A minibinder against a DUF4130 domain-containing protein

The starting design is a helical, 72-residue minibinder modelled against a DUF4130 domain-containing protein from Eubacteriales. All structures here are predictions, and every change in binding is computed from them rather than measured.

Starting design: MSEEERRAARRLRRLMYRMRPIRRNMADELDEEELFAFIRLLEELYRRYGRKGLRIFFPEEEAKEVERFLEE

Target sequence: MIYIYDGTWDCFLTAIHHYYYDKQDVSNIESVLCYEPNLIDEYRTITTDVVKAKAVEEAMLHKISSESLENLQKCFFSEIEGREMWILKYIRLGFKIGSRIDSMLGDKTVLDVLIPARKVGIECHRMLGLLRFELLEGSIYYAKIQPDHNIISFISPHFKNRFADQNWIIHDTKRKIASLYNTKKMLLSYMDLSNIPELHSEELKFQALWKNYYKHIAIKNRINPKLQKNFMPKRYWKNLTEKKPD

Modelled complex:
Amino acid sequence: MIYIYDGTWDCFLTAIHHYYYDKQDVSNIESVLCYEPNLIDEYRTITTDVVKAKAVEEAMLHKISSESLENLQKCFFSEIEGREMWILKYIRLGFKIGSRIDSMLGDKTVLDVLIPARKVGIECHRMLGLLRFELLEGSIYYAKIQPDHNIISFISPHFKNRFADQNWIIHDTKRKIASLYNTKKMLLSYMDLSNIPELHSEELKFQALWKNYYKHIAIKNRINPKLQKNFMPKRYWKNLTEKKPD
Amino acid sequence: MSEEERRAARRLRRLMYRMRPIRRNMADELDEEELFAFIRLLEELYRRYGRKGLRIFFPEEEAKEVERFLEE
Repeated sequence: MIYIYDGTWDCFLTAIHHYYYDKQDVSNIESVLCYEPNLIDEYRTITTDVVKAKAVEEAMLHKISSESLENLQKCFFSEIEGREMWILKYIRLGFKIGSRIDSMLGDKTVLDVLIPARKVGIECHRMLGLLRFELLEGSIYYAKIQPDHNIISFISPHFKNRFADQNWIIHDTKRKIASLYNTKKMLLSYMDLSNIPELHSEELKFQALWKNYYKHIAIKNRINPKLQKNFMPKRYWKNLTEKKPD
Repeated sequence: MSEEERRAARRLRRLMYRMRPIRRNMADELDEEELFAFIRLLEELYRRYGRKGLRIFFPEEEAKEVERFLEE
């Protein structure tokens, strides 16, 4: 039996819940994005159940450790082929031995998760230092990234915490997803700017696009604009303007 | 907001729930005012660029459904 999930963390955790409670002989867990059906294999499509996903996540946290949960999440978001079964094997071992798994740094089942997790952590750390924003019309900072791993969810909270009073967008153009922050909410959205040739520069793409969206989603009593430039360190600025904010 | 505008926002939310998980999560995060503002943005993009404008925020298959939504 092959479990097919929608590619999300919650759907993957839902698949783990079914693995434990439905007692099926599961040979693989595959993303619908990578799945190619055939007439020989038996497949089960997993529908996300957030209650089941939360139950598994809490079991991992309390029966294994917070350190393991973080590494499993990073391994998942590495997007390395085969990671689903590496994670399942790790979870099986972790449920048997508890937090002792955190000291088993030479074990193959543990290393299969820790190596991808470390790659993600290194890229996140590097990206926090390398990311550069350009200032768009409407006092919106835009940064484009093309990471090897799916790191946007790991780095976005950092920028929300450090630049809470600034409007910004972090756009992963490889995956066509963006993190959008308007000083009140941070959300993930699909975003692909490649289909409109008239928007050749990144600034023009965002001026045409963002004027209406920002205007209509901005809060009525929004933040003092002068703080936006004073709180964004120059190391995060793309070198497209030499004007000082003072 | 008018009741008509609130109804349009709720219709878009229901449509987004049938799409990819990232759209479902976005539908959960936006309130009705924000969803209607998104409709206004989509209408302007569609007016200027047709379906290609909708493809900024929607893959081709989803953009076709949004196009039908806007034409209602």

Binder helix 2 lies across the target's strands: I22 meets target I177, L188 and S189, R23 meets target Y190, and M26 meets target L187. Binder E29 and E34 both engage target K185. Helix 3 sets A37, F38, L41 and L45 against a target helix bearing L209, Y213 and H216. From helix 4, I56 reaches a target loop at D192 and I196. Each mutant is made from the parent sequence, meaning the best design so far.

1. With L41F/I56Q, predicted affinity is much lower. F41 keeps leucine's contacts with target L209 and Y213 and adds N212. Q56 retains the backbone hydrogen bond to target D192 and the contact with I196, and also reaches L209. A polar amide may be poorly suited between these hydrophobic side chains, though the bulkier F41 could share the blame.

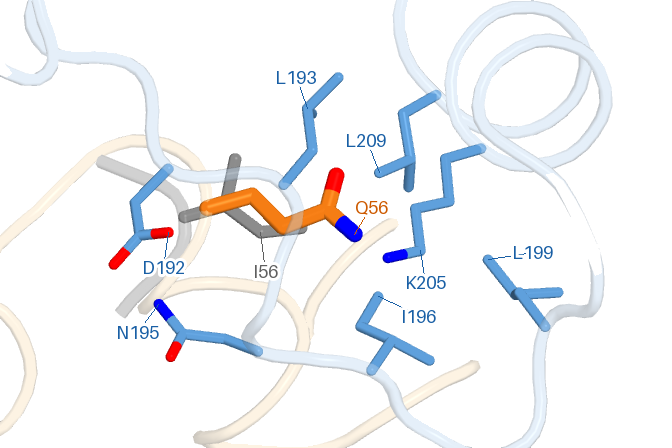
I56Q near target D192, I196 and L209, with the old side chain gray, the new one orange and target residues blue. Dashes in these pictures mark polar contacts in a single prediction; the text counts only contacts that most of the models share.

2. L41M leaves predicted affinity about the same, and the parent sequence stays. Methionine still rests on target L209 but trades Y213 for W210. A flexible hydrophobic chain of similar size appears to be an adequate substitute for leucine.

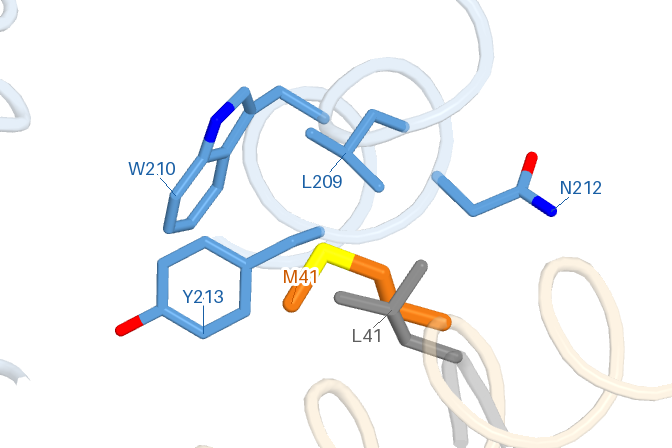
L41M with target L209, W210 and Y213.

3. A37Y/R55S/F58W is expected to reduce affinity. Y37 lies against target H216, as alanine does. Binder positions 55 and 58 only graze the target around Y190, before and after, while binder E33 gains a contact with target K220. These contacts do not explain the decline.

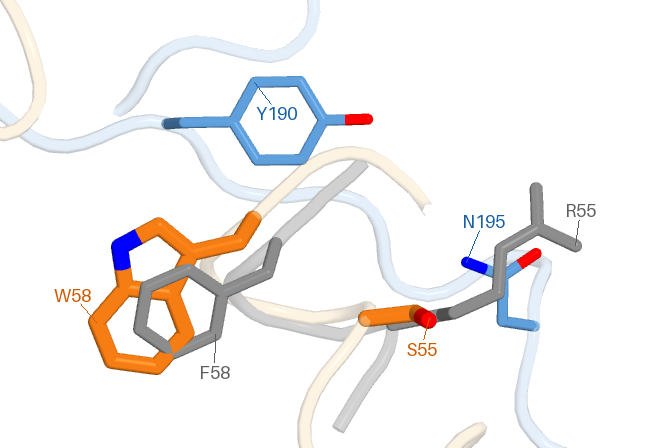
R55S and F58W beside target Y190 and N195.

4. Predicted affinity is far lower for E29S/E34L/F57L, and the mutant cannot be placed reliably on the target. In the parent sequence, E29 hydrogen-bonds to target K185 through backbone, E34 forms a salt bridge with the same lysine, and F57 skims target S189 to M191. Losing the charge pair is a plausible cause, but it is not isolated here.

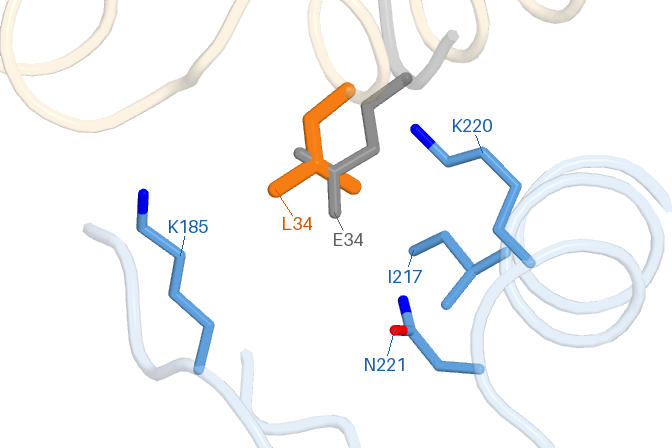
E34L near target K185, I217 and N221.

5. For R40F, predicted affinity is lower. Neither arginine nor phenylalanine holds a consistent contact with the target, yet the binder shifts position. Exchanging a charge for an aromatic ring may alter how helix 3 settles, although no direct contact accounts for the result.

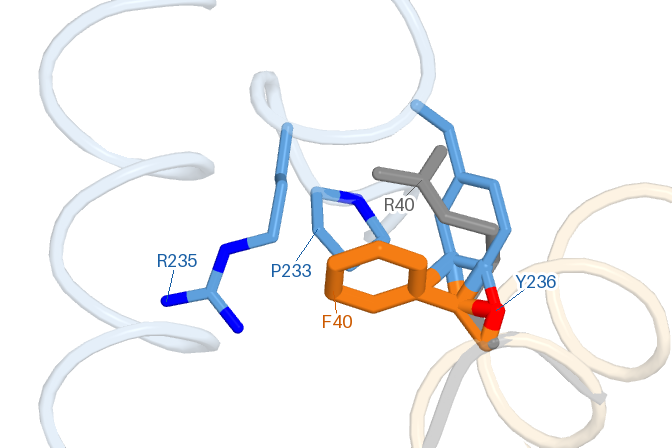
R40F near target P233, R235 and Y236, with the old binder superimposed on the new pose.

6. D31V/L41R/F58S is expected to reduce affinity sharply, and no dependable binding arrangement emerges. Binder D31 and F58 have little or no contact with the target in the parent sequence, whereas L41 sits against target L209 and Y213. A charge in that hydrophobic patch is the likeliest problem, though the loop replacements may contribute.

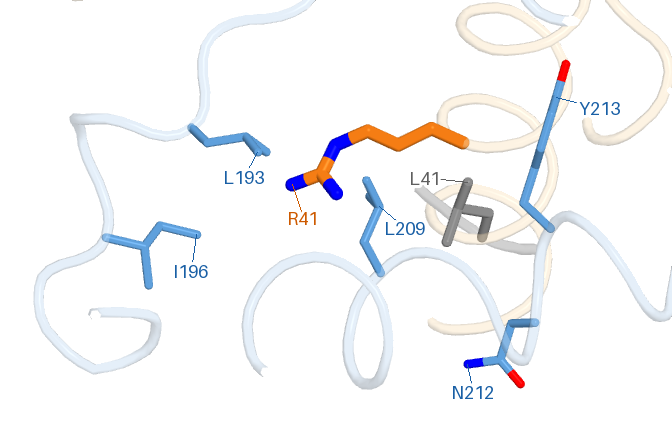
L41R near target L209 and Y213, with the mutant superimposed on the earlier design's pose.

7. L41Q/G53K gives much lower predicted affinity, again with an uncertain placement. Glutamine puts a polar group where leucine meets target L209 and Y213, and lysine adds a long, charged chain where glycine just brushes target I196. Either could disturb the fit.

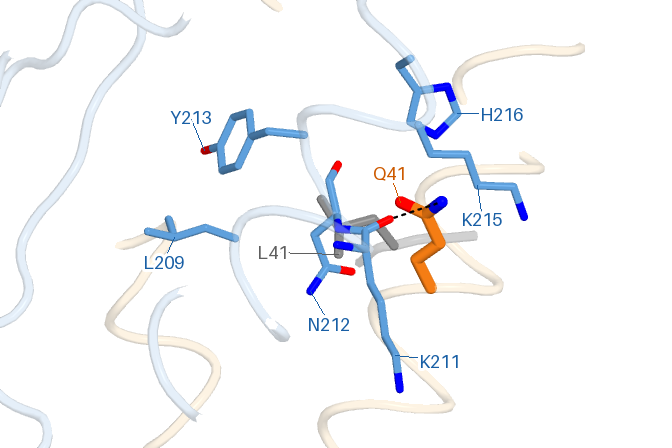
L41Q facing target L209, N212, Y213 and H216.

8. With E29F/R55F/F57V, predicted affinity is far lower. F29 leans on target K185 without the earlier hydrogen bond, F55 makes fuller contact with target N195, and V57 remains marginal beside target Y190. Binder R23 also loses its contact with Y190. The new aromatic contacts are with polar residues and may be poor compensation.

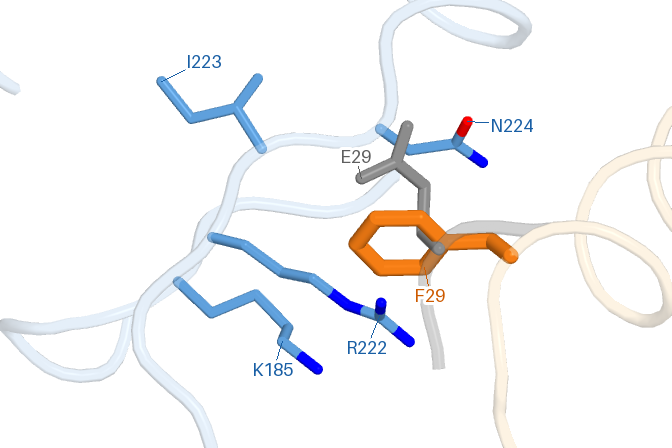
E29F near target K185, R222 and I223.

9. E34Y is expected to reduce affinity. Tyrosine touches target K185 and I217 and hydrogen-bonds to N221, but the salt bridge to K185 is gone and the binder moves. Together with mutant 4, this suggests that the negative charge at binder position 34 is worth more than added bulk.

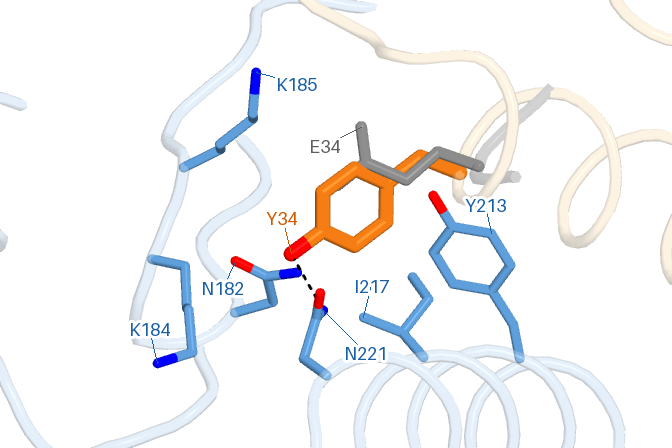
E34Y among target K185, I217 and N221.

10. For K52P/F57I/F58W, predicted affinity is much lower, and the binder's position is unresolved. The original residues make only glancing contact, K52 near target N195 and I196 and the phenylalanines near target Y190. Proline and a beta-branched isoleucine may distort helix 4, but the contacts alone offer no explanation.

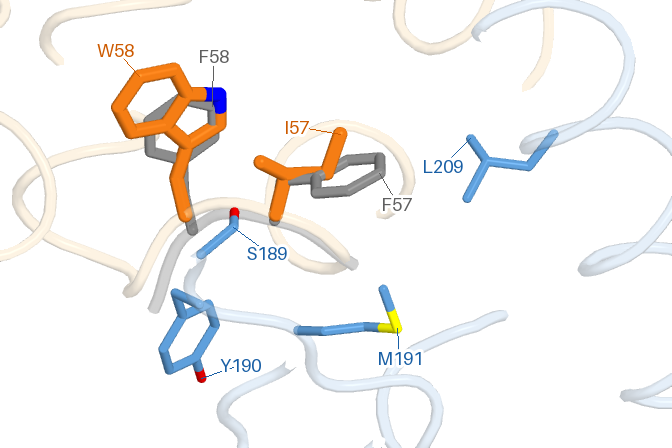
F57I and F58W with target S189, Y190 and M191.

11. With F57L, predicted affinity is higher, and this mutant succeeds the starting design as the parent sequence. Where phenylalanine only skims target S189 to M191, leucine settles against W210. That hydrophobic contact may outweigh the loss of binder R23's contact with target Y190. The result also points toward E29S or E34L as the trouble in mutant 4.

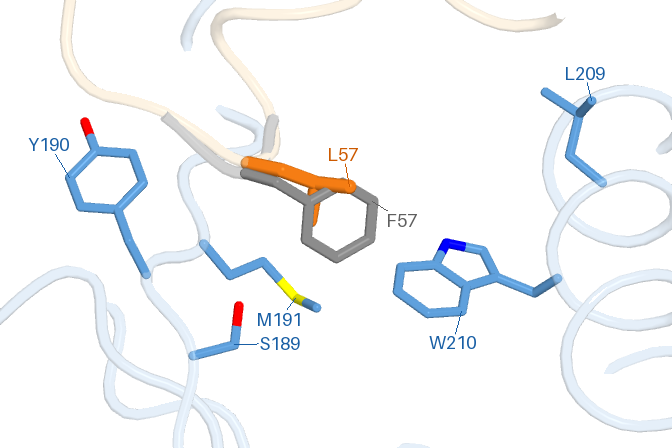
F57L near target Y190, M191 and W210.

12. S2T/R23H/N25Q is expected to enhance affinity, and all three replacements carry forward. R23 hydrogen-bonds to target S189 in the parent sequence, whereas H23 lies against Y190. Binder positions 2 and 25 have no lasting target contact in either design. Elsewhere, binder I22, R55 and I56 gain contacts with target Y190, N195 and L209, respectively, while binder E44 and R48 leave L209 and binder L57 leaves W210. Pairing the histidine and tyrosine rings may help, but its share is not isolated.

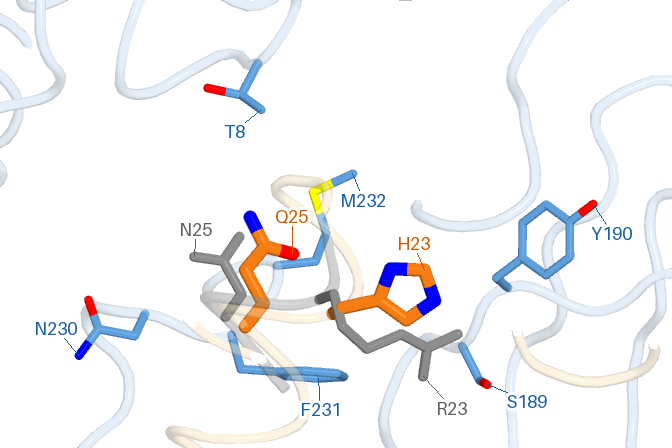
R23H and N25Q with target T8, S189 and Y190.

13. R40Q makes no clear difference to predicted affinity and is not kept. Glutamine hydrogen-bonds to target H216, which arginine only brushes, while binder I56 loses contact with target L209. The gain and loss may cancel.

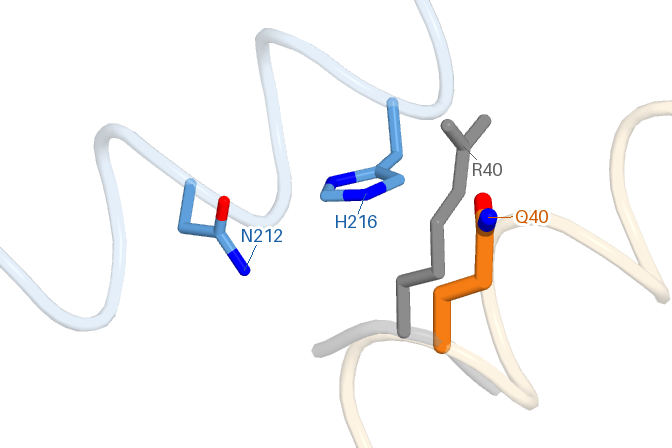
R40Q beside target N212 and H216.

14. K52R/L57F has higher predicted affinity and becomes the parent sequence. K52 hardly reaches the target loop, but R52 hydrogen-bonds to the backbone of target N195 and forms a salt bridge with E198, a dual role suited to its guanidinium group. The restored F57 now meets target W210. Binder R48 regains target L209, and binder I56 exchanges L209 for L193. The arginine and the recovered W210 contact could both contribute.

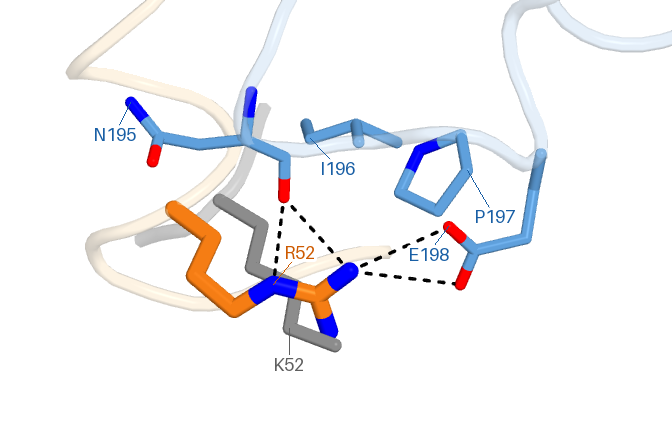
K52R alongside target N195, I196, P197 and E198.

15. After Q25N/E29Q, predicted affinity is essentially unchanged, so the parent sequence stands. N25 comes just within reach of target L188. Q29 preserves the backbone hydrogen bond to target K185 and adds contact with L187, while binder M26 moves from L187 to S189. The charge at position 29 therefore seems dispensable.

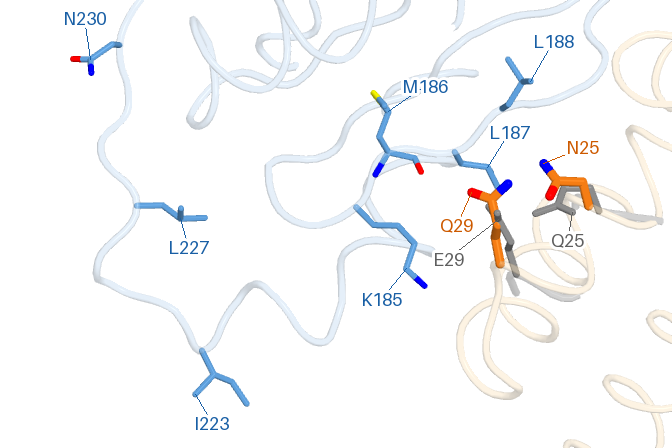
E29Q and Q25N near target K185, L187 and L188.

16. A37L is expected to leave affinity about level and is not carried forward. Leucine extends alanine's contact with target H216 to I217, but binder F38 and R48 lose their contacts with target Y213 and L209, respectively. The extra bulk appears simply to redistribute packing along helix 3.

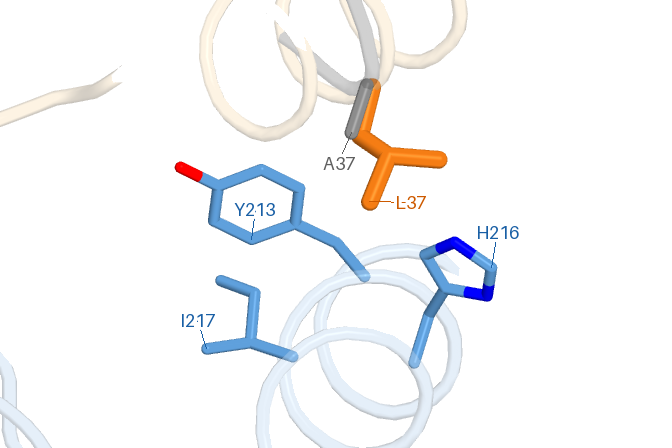
A37L against target Y213, H216 and I217.

17. Q25N/E29Q/R52K roughly matches the parent sequence in predicted affinity and is not adopted. N25 and Q29 repeat their contacts from mutant 15. K52 rests on target I196 without arginine's bonds to N195 and E198, while binder D31 gains a salt bridge with target K220. That bridge may compensate, or the arginine may matter less than its contacts imply.

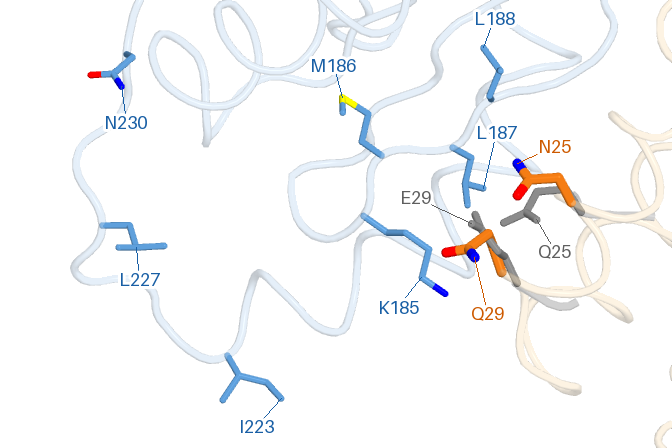
E29Q and Q25N with target K185, M186, L187 and L188.

The best design is mutant 14, with a confidently modelled interface and much higher predicted affinity than the start. Its net replacements are S2T/R23H/N25Q/K52R, since position 57 returns to phenylalanine.

Final design: MTEEERRAARRLRRLMYRMRPIHRQMADELDEEELFAFIRLLEELYRRYGRRGLRIFFPEEEAKEVERFLEE

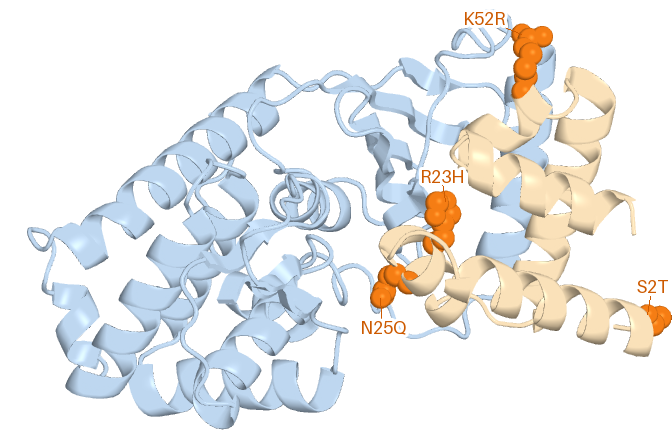
The whole final complex, with the target pale blue, the binder pale orange and side chains that differ from the start as orange spheres.

Against this target, the predictions favor a hydrophobic center with polar contacts at its edges. Binder F38, L41 and L45 cover target L209 and Y213, and position 41 accepts leucine or methionine. Binder I56 combines nonpolar contact with target L193 and I196 with a backbone hydrogen bond to D192. At position 57, either leucine or phenylalanine can reach target W210, depending on the surrounding sequence. Over the target's strands, the favored design keeps hydrophobic I22 and M26 and sets H23 against target Y190.

At the edges, the predictions favor glutamate at binder position 34 for target K185, while position 29 takes glutamate or glutamine. Arginine at 52 suits target N195 and E198, although lysine fares similarly alongside other replacements. The clearest things to avoid are tyrosine at 34 and phenylalanine at 40. Polar or charged residues at 41, glutamine at 56 and proline at 52 also look unfavorable, though they appear only in combined mutants. An added contact does not by itself raise predicted affinity, particularly when an existing one is lost in exchange.